# Minibinder variants against an Inovirus Gp2 family protein

The target is an Inovirus Gp2 family protein from Alcaligenaceae.

Target sequence: MKSHRYNPEYQAINFNTTLKALEVHPRLFVVRCDLRFPEVETLAQTDSRVITRFFASLKAKIRADLKRKEKAWRRKLSCNLNYVWVREYGDVNRKKHYHILLFLNKDVYHSLGDYLAIAGNLSSMIRQAWLSATNLNHPDFFPLVEFGRTFYLDKNSADIRFQIQGVLVIADYLAKNLTKRYGDGERSIGSSL

Starting binder: MKFDEDDLDFKEEYIDLLFEVYRKRFAEFFKNNTKFDLESYLELKKLVMEEFFKVVEEMRKKQ

Co-folded model of the target and the binder:
Amino acid sequence: MKSHRYNPEYQAINFNTTLKALEVHPRLFVVRCDLRFPEVETLAQTDSRVITRFFASLKAKIRADLKRKEKAWRRKLSCNLNYVWVREYGDVNRKKHYHILLFLNKDVYHSLGDYLAIAGNLSSMIRQAWLSATNLNHPDFFPLVEFGRTFYLDKNSADIRFQIQGVLVIADYLAKNLTKRYGDGERSIGSSL
Amino acid sequence: MKFDEDDLDFKEEYIDLLFEVYRKRFAEFFKNNTKFDLESYLELKKLVMEEFFKVVEEMRKKQ
Repeated sequence: MKSHRYNPEYQAINFNTTLKALEVHPRLFVVRCDLRFPEVETLAQTDSRVITRFFASLKAKIRADLKRKEKAWRRKLSCNLNYVWVREYGDVNRKKHYHILLFLNKDVYHSLGDYLAIAGNLSSMIRQAWLSATNLNHPDFFPLVEFGRTFYLDKNSADIRFQIQGVLVIADYLAKNLTKRYGDGERSIGSSL
Repeated sequence: MKFDEDDLDFKEEYIDLLFEVYRKRFAEFFKNNTKFDLESYLELKKLVMEEFFKVVEEMRKKQ
């Protein structure tokens, strides 16, 4: 008997999103993180659009940060955000949460920064975007965003195919078992494609 | 098999082990397949995940 199952459609989304991200930027910083809801009931946890608001907020924060960095570095910068997200429900608390991968231009963002900071780095930008999307306006909710492993992809590296494999293994593992909740009227996976 | 893959926790040591299995099998797999596409990726992944879960099961028996 097979020890695990993967949805081929989700695997294709993950593969194509990763390749598209490398077409846009030759060097990527890839961030895995989880987006969660508090134990208290909120309107955001039943709203299927919360994940769309998150990415809209994060894109806006990146645009603002690029303007600051362009002045400081005295050159034109770009960072086109690519991403994959999957929705899952907790077995115990029955609350939805999101597993995401973010693909960022490594030439602009090469680390998450200090997780204790409430502003001024990439980790705080991601956390602020989630708090904005969920309408939770206090830093005590920052732990609702949990960061995982990060990756570098370099299109010109001799190891690029192995680097891509590493990202895809994580992405596909996060997407397995989503069929348990398929058919509830919400999408279980999405991407920047 | 006693190990349930659905309960696999992505702890740091398991992620590093998974990448070691990939590294060992990657060069061999692509020696006979020069195209890097979705079909080839899925085939390699199947072989690697089967080996990975066997290794994890053996580690859990020692605990």

Every structure and outcome here is computed, with no laboratory measurement behind it.

## p.Tyr22Leu

Q: In the model, does the binder substitution p.Tyr22Leu tighten or loosen the complex?

A: It tightens the modelled complex, and this variant becomes the current lead. Tyr22, in the binder's first helix, rests against target Phe162, Gln165 and Val169. Leucine keeps only the first two contacts, so a compact hydrophobic side chain may simply fit better.

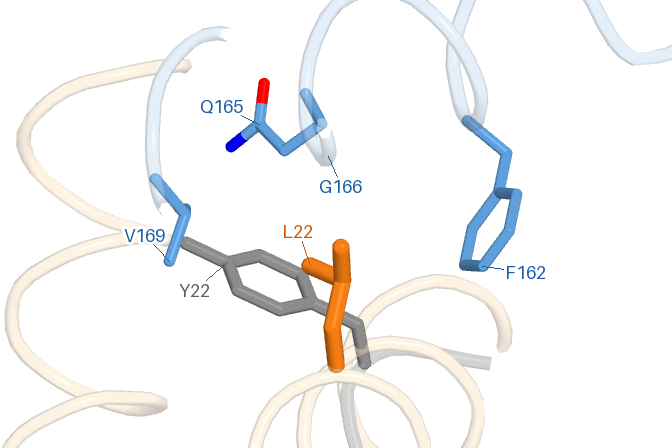
p.Tyr22Leu beside target Phe162, Gln165 and Val169, with the old side chain gray, the new one orange and target residues blue. Dashes in these pictures mark polar contacts in a single prediction; the text counts only contacts that most of the models share.

## p.Leu38Glu

Q: Should we expect p.Leu38Glu to improve the binder?

A: No, expect a steep decline. Leu38, in the binder's second helix, covers target Ala12 and Phe15. With glutamate, the model finds no reliable binding arrangement, probably because this nonpolar patch cannot accommodate a charge.

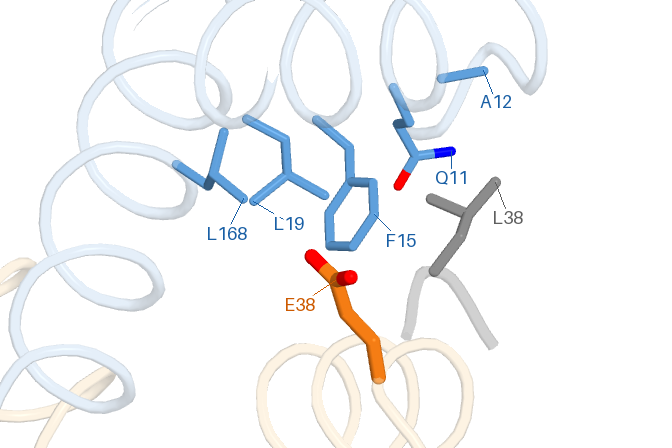
p.Leu38Glu, overlaid on the earlier design's pose, near target Ala12 and Phe15.

## p.Phe19Ile

Q: True or false: the p.Phe19Ile variant is predicted to bind less tightly than the current lead.

A: False; predicted binding is roughly equal, and the substitution is not kept. Phe19, in the first helix, touches target Phe151, Phe162, Gly166 and Ile170. Isoleucine only grazes this area, which suggests the ring is dispensable.

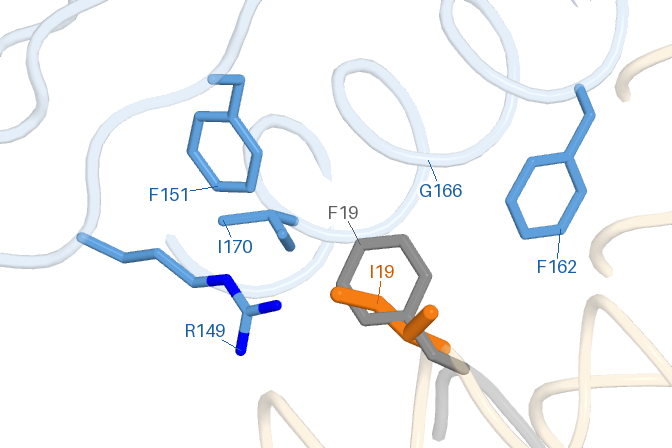
p.Phe19Ile near target Phe151, Phe162 and Ile170.

## p.Asp4Asn/p.Phe19Leu/p.Asn33His

Q: Does p.Asp4Asn/p.Phe19Leu/p.Asn33His undermine what the current lead does well?

A: No, it is predicted to build on it, and all three substitutions carry forward. Binder Leu19 retains the contacts with target Gly166 and Ile170, while loop positions 4 and 33 make no lasting contact before or after. Leucine may suit this nonpolar spot, but no single substitution can take the credit.

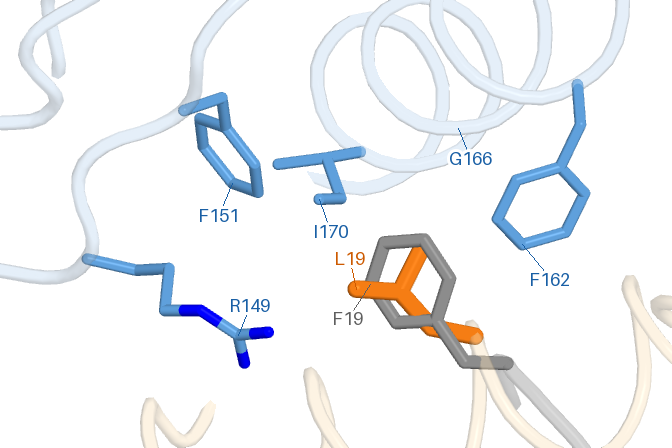
p.Phe19Leu near target Gly166 and Ile170.

## p.Leu38Trp

Q: How does p.Leu38Trp change predicted affinity?

A: It probably lowers it. Tryptophan keeps leucine's contacts with target Ala12 and Phe15 and adds Gln11, but binder Leu18, Phe26 and Phe30 each lose a contact. The bulky ring may nudge the binder out of position.

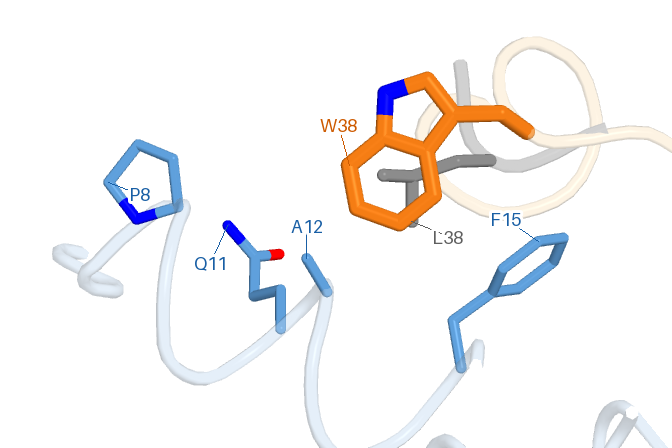
p.Leu38Trp beside target Gln11, Ala12 and Phe15.

## p.Phe36Leu

Q: Is p.Phe36Leu likely to make the binder stickier?

A: No, it is predicted to be far less sticky. Phe36, in the loop between the binder's helices, lies against target Arg161, Ile164 and Gln165. Leucine misses Gln165, and binder Phe26 loses its hold on target Arg161, Phe162 and Gln165. The ring at position 36 may brace this whole corner.

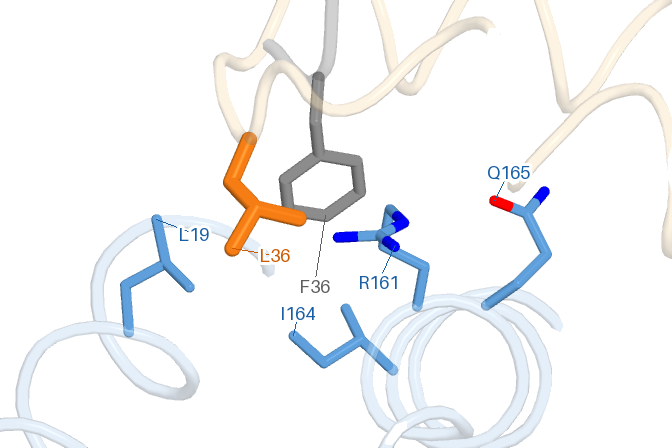
p.Phe36Leu near target Arg161, Ile164 and Gln165.

## p.Leu38Ile

Q: Does p.Leu38Ile tighten or loosen the modelled complex?

A: It loosens it. Isoleucine touches target Phe15 but loses Ala12, and binder Tyr41 no longer hydrogen-bonds to the backbone of target Val169. The two side chains are equal in size, so branching near the backbone may be the problem.

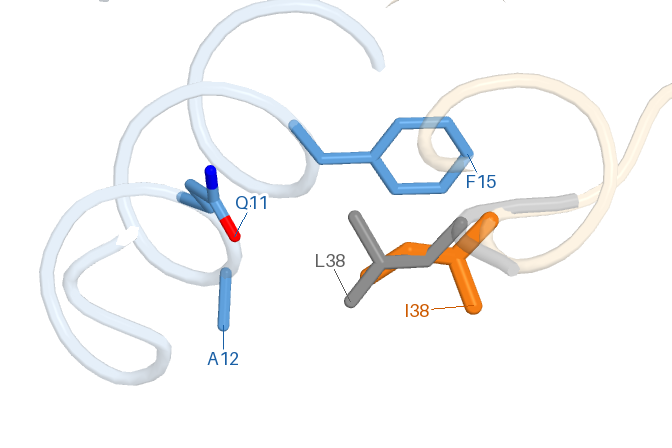
p.Leu38Ile near target Ala12 and Phe15.

## p.Leu22Phe

Q: With p.Leu22Phe, should we expect improvement?

A: No, expect a decline. Phenylalanine adds target Gly166 and Val169 to leucine's partners, Phe162 and Gln165, but binder Leu38 parts from target Ala12 and binder Tyr41 from target Phe15. Like the original tyrosine, it may be too bulky here.

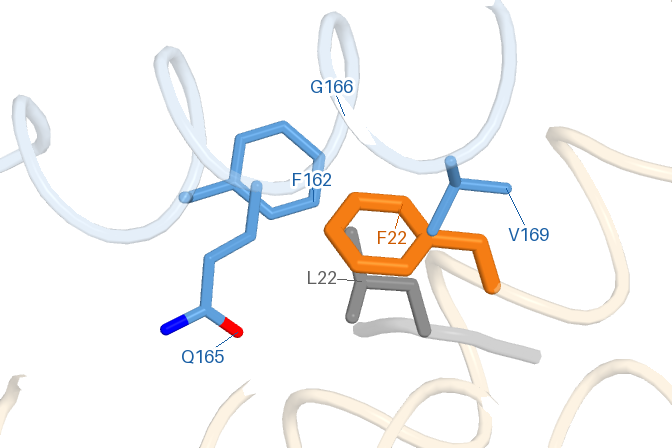
p.Leu22Phe among target Phe162, Gln165, Gly166 and Val169.

## p.Leu22Gln

Q: True or false: the p.Leu22Gln variant is predicted to bind less tightly than the current lead.

A: True, modelled binding is weaker. Glutamine preserves both of leucine's contacts and adds a hydrogen bond to the backbone of target Phe162. That bond may not repay the cost of taking an amide out of water.

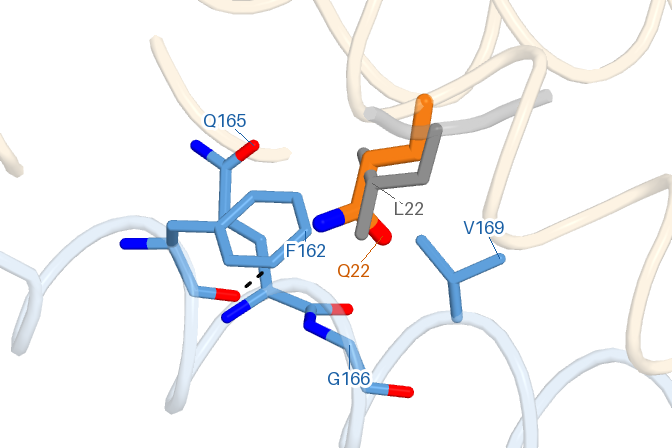
p.Leu22Gln beside target Phe162 and Gln165.

## p.Leu22Ala

Q: Does p.Leu22Ala undermine the current lead's predicted binding?

A: Yes, severely. The model can no longer place the binder with confidence. A lone methyl group probably leaves a gap where leucine meets target Phe162 and Gln165.

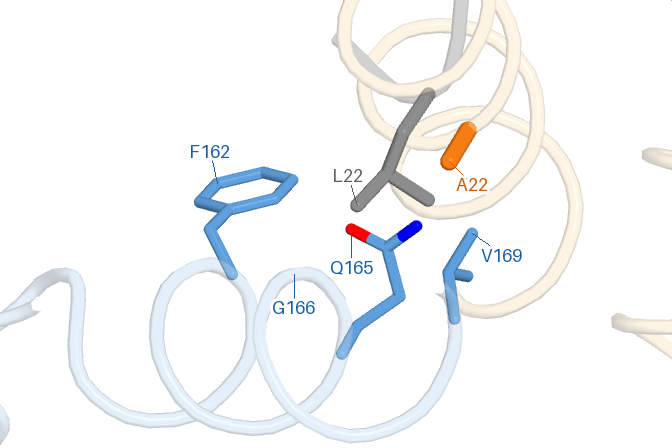
p.Leu22Ala near target Phe162 and Gln165.

## p.Tyr14Asn/p.Thr34Pro/p.Asp37Thr

Q: How does p.Tyr14Asn/p.Thr34Pro/p.Asp37Thr change predicted affinity?

A: It probably lowers it. In the first helix, position 14 loses its slight touch on target Tyr173. In the loop, Pro34 turns a glancing contact with target Arg161 into a backbone hydrogen bond, while binder Phe36 loses that arginine. Position 37 still just brushes target Phe15. The three effects cannot be separated.

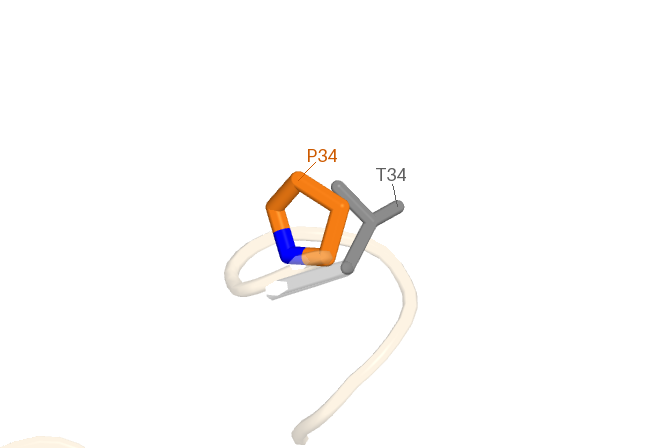
p.Thr34Pro, with no target residue close enough to be drawn.

## p.Leu19Asn

Q: Is p.Leu19Asn likely to make the binder stickier?

A: No, expect it to be much less sticky. Asparagine gives up leucine's contacts with target Gly166 and Ile170 and forms no stable replacements. Since phenylalanine, isoleucine and leucine are all tolerated, hydrophobic character seems to matter more than exact shape here.

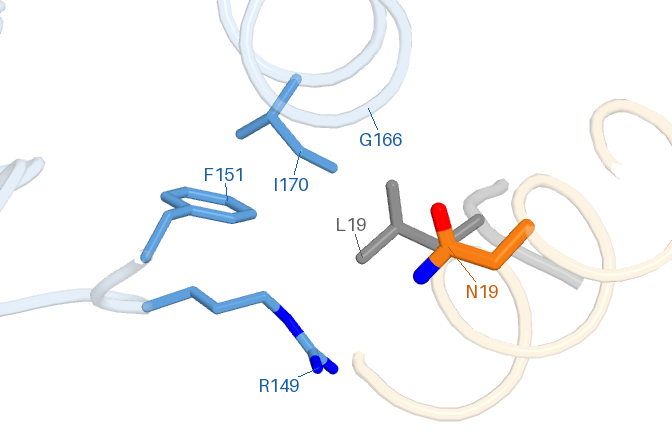
p.Leu19Asn near target Gly166 and Ile170.

## p.Arg23Met

Q: In the model, does p.Arg23Met tighten or loosen the complex?

A: It loosens the modelled complex. Arg23, in the first helix, leans on target Phe162, and so does methionine. That contact leaves the result unexplained, though arginine's flat, charged tip may suit an aromatic partner better.

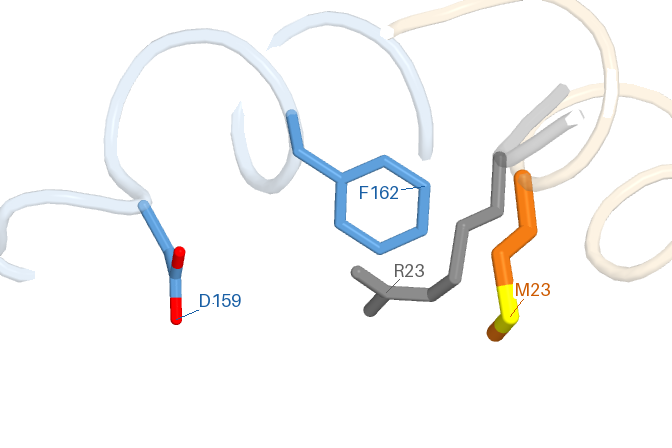
p.Arg23Met near target Asp159 and Phe162.

## p.Arg23Lys

Q: Should we expect p.Arg23Lys to improve the binder?

A: No, expect a decline. Lysine keeps both the positive charge and the contact with target Phe162. Charge alone therefore seems insufficient, which points tentatively to arginine's guanidinium group.

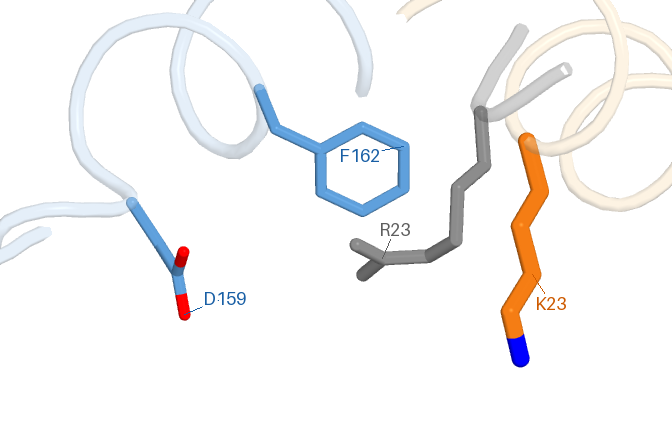
p.Arg23Lys near target Asp159 and Phe162.

## p.Lys45Ser

Q: True or false: the p.Lys45Ser variant is predicted to bind less tightly than the current lead.

A: False; it is predicted to bind more tightly and becomes the current lead. Lys45, in the second helix, forms a salt bridge with target Asp172 and a hydrogen bond with target Gln11. Serine trades these for a hydrogen bond to Asp172, and binder Tyr41 now rests against Gln11. The short side chain may let the helix settle more comfortably.

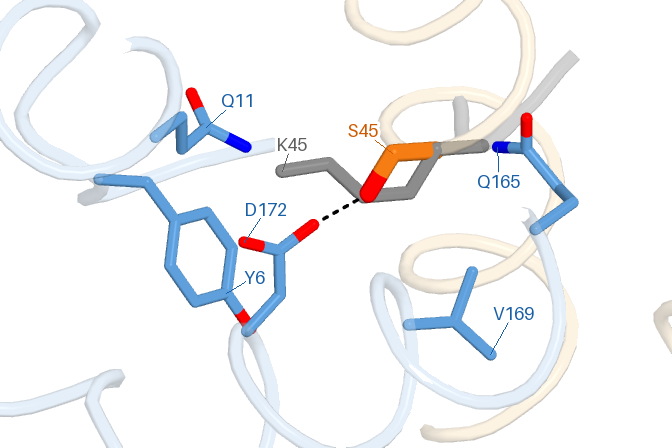
p.Lys45Ser near target Gln11 and Asp172.

## p.Arg23Glu/p.Glu50Leu/p.Phe52Gly

Q: Does p.Arg23Glu/p.Glu50Leu/p.Phe52Gly undermine what the current lead does well?

A: Yes, predicted binding falls sharply. Binder Glu23 still touches target Phe162, but the whole binder shifts. In the second helix, position 50 makes no lasting contact either way, and Gly52 loses phenylalanine's contact with target Tyr173. The charge reversal, the missing ring and glycine's tendency to destabilize helices could each contribute.

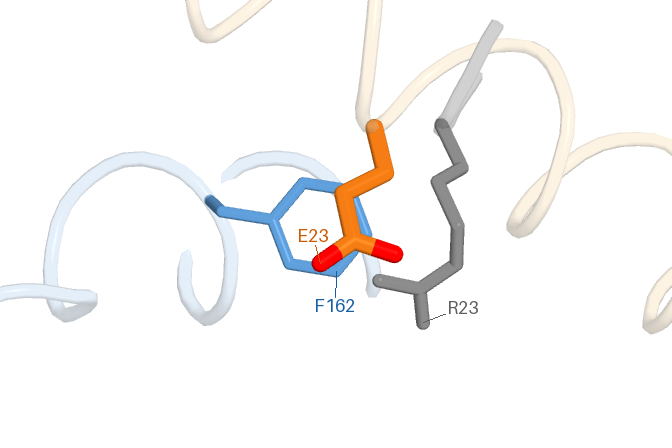
p.Arg23Glu beside target Phe162.

## What this target wants from a binder

The best design carries p.Asp4Asn/p.Phe19Leu/p.Tyr22Leu/p.Asn33His/p.Lys45Ser. It has a confidently modelled interface and is predicted to bind far better than the starting binder.

Final binder: MKFNEDDLDFKEEYIDLLLEVLRKRFAEFFKNHTKFDLESYLELSKLVMEEFFKVVEEMRKKQ

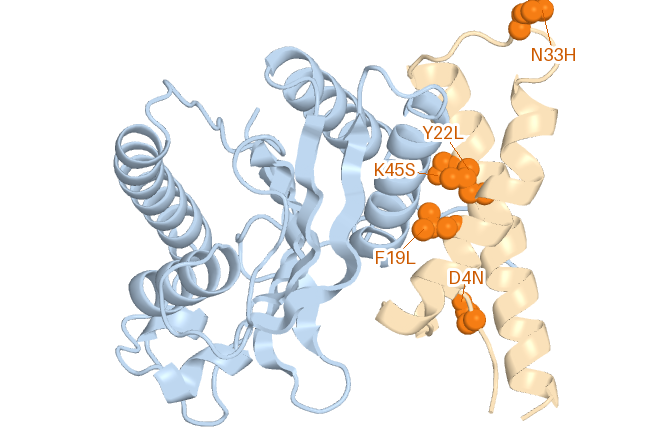
The final complex, with the target pale blue, the binder pale orange and side chains that differ from the start as orange spheres.

The predictions favor closely fitted hydrophobic side chains along the target helix that runs from Arg161 to Lys176. Binder position 19 needs a nonpolar residue over target Gly166 and Ile170. Position 22 does best with leucine against target Phe162 and Gln165, with aromatic, polar and tiny replacements all faring worse. Position 36 prefers phenylalanine to leucine, and position 38 prefers leucine on target Ala12 and Phe15. Among polar residues, the predictions favor arginine at 23, beside target Phe162, and serine over lysine at 45, facing target Asp172.

In the final model, binder Phe10, Leu18, Met49, Phe52 and Phe53 also surround target Tyr173, binder Tyr41 hydrogen-bonds to target Asp172, and binder Glu12 and Asp16 pair with target Arg32 and Arg149, respectively. None of these binder positions is tested alone.

The predictions argue most strongly against putting glutamate at 38 or asparagine at 19, shrinking position 22 to alanine, and removing the ring at 36. Extra bulk at 22 or 38 is also disfavored, even when it adds contacts.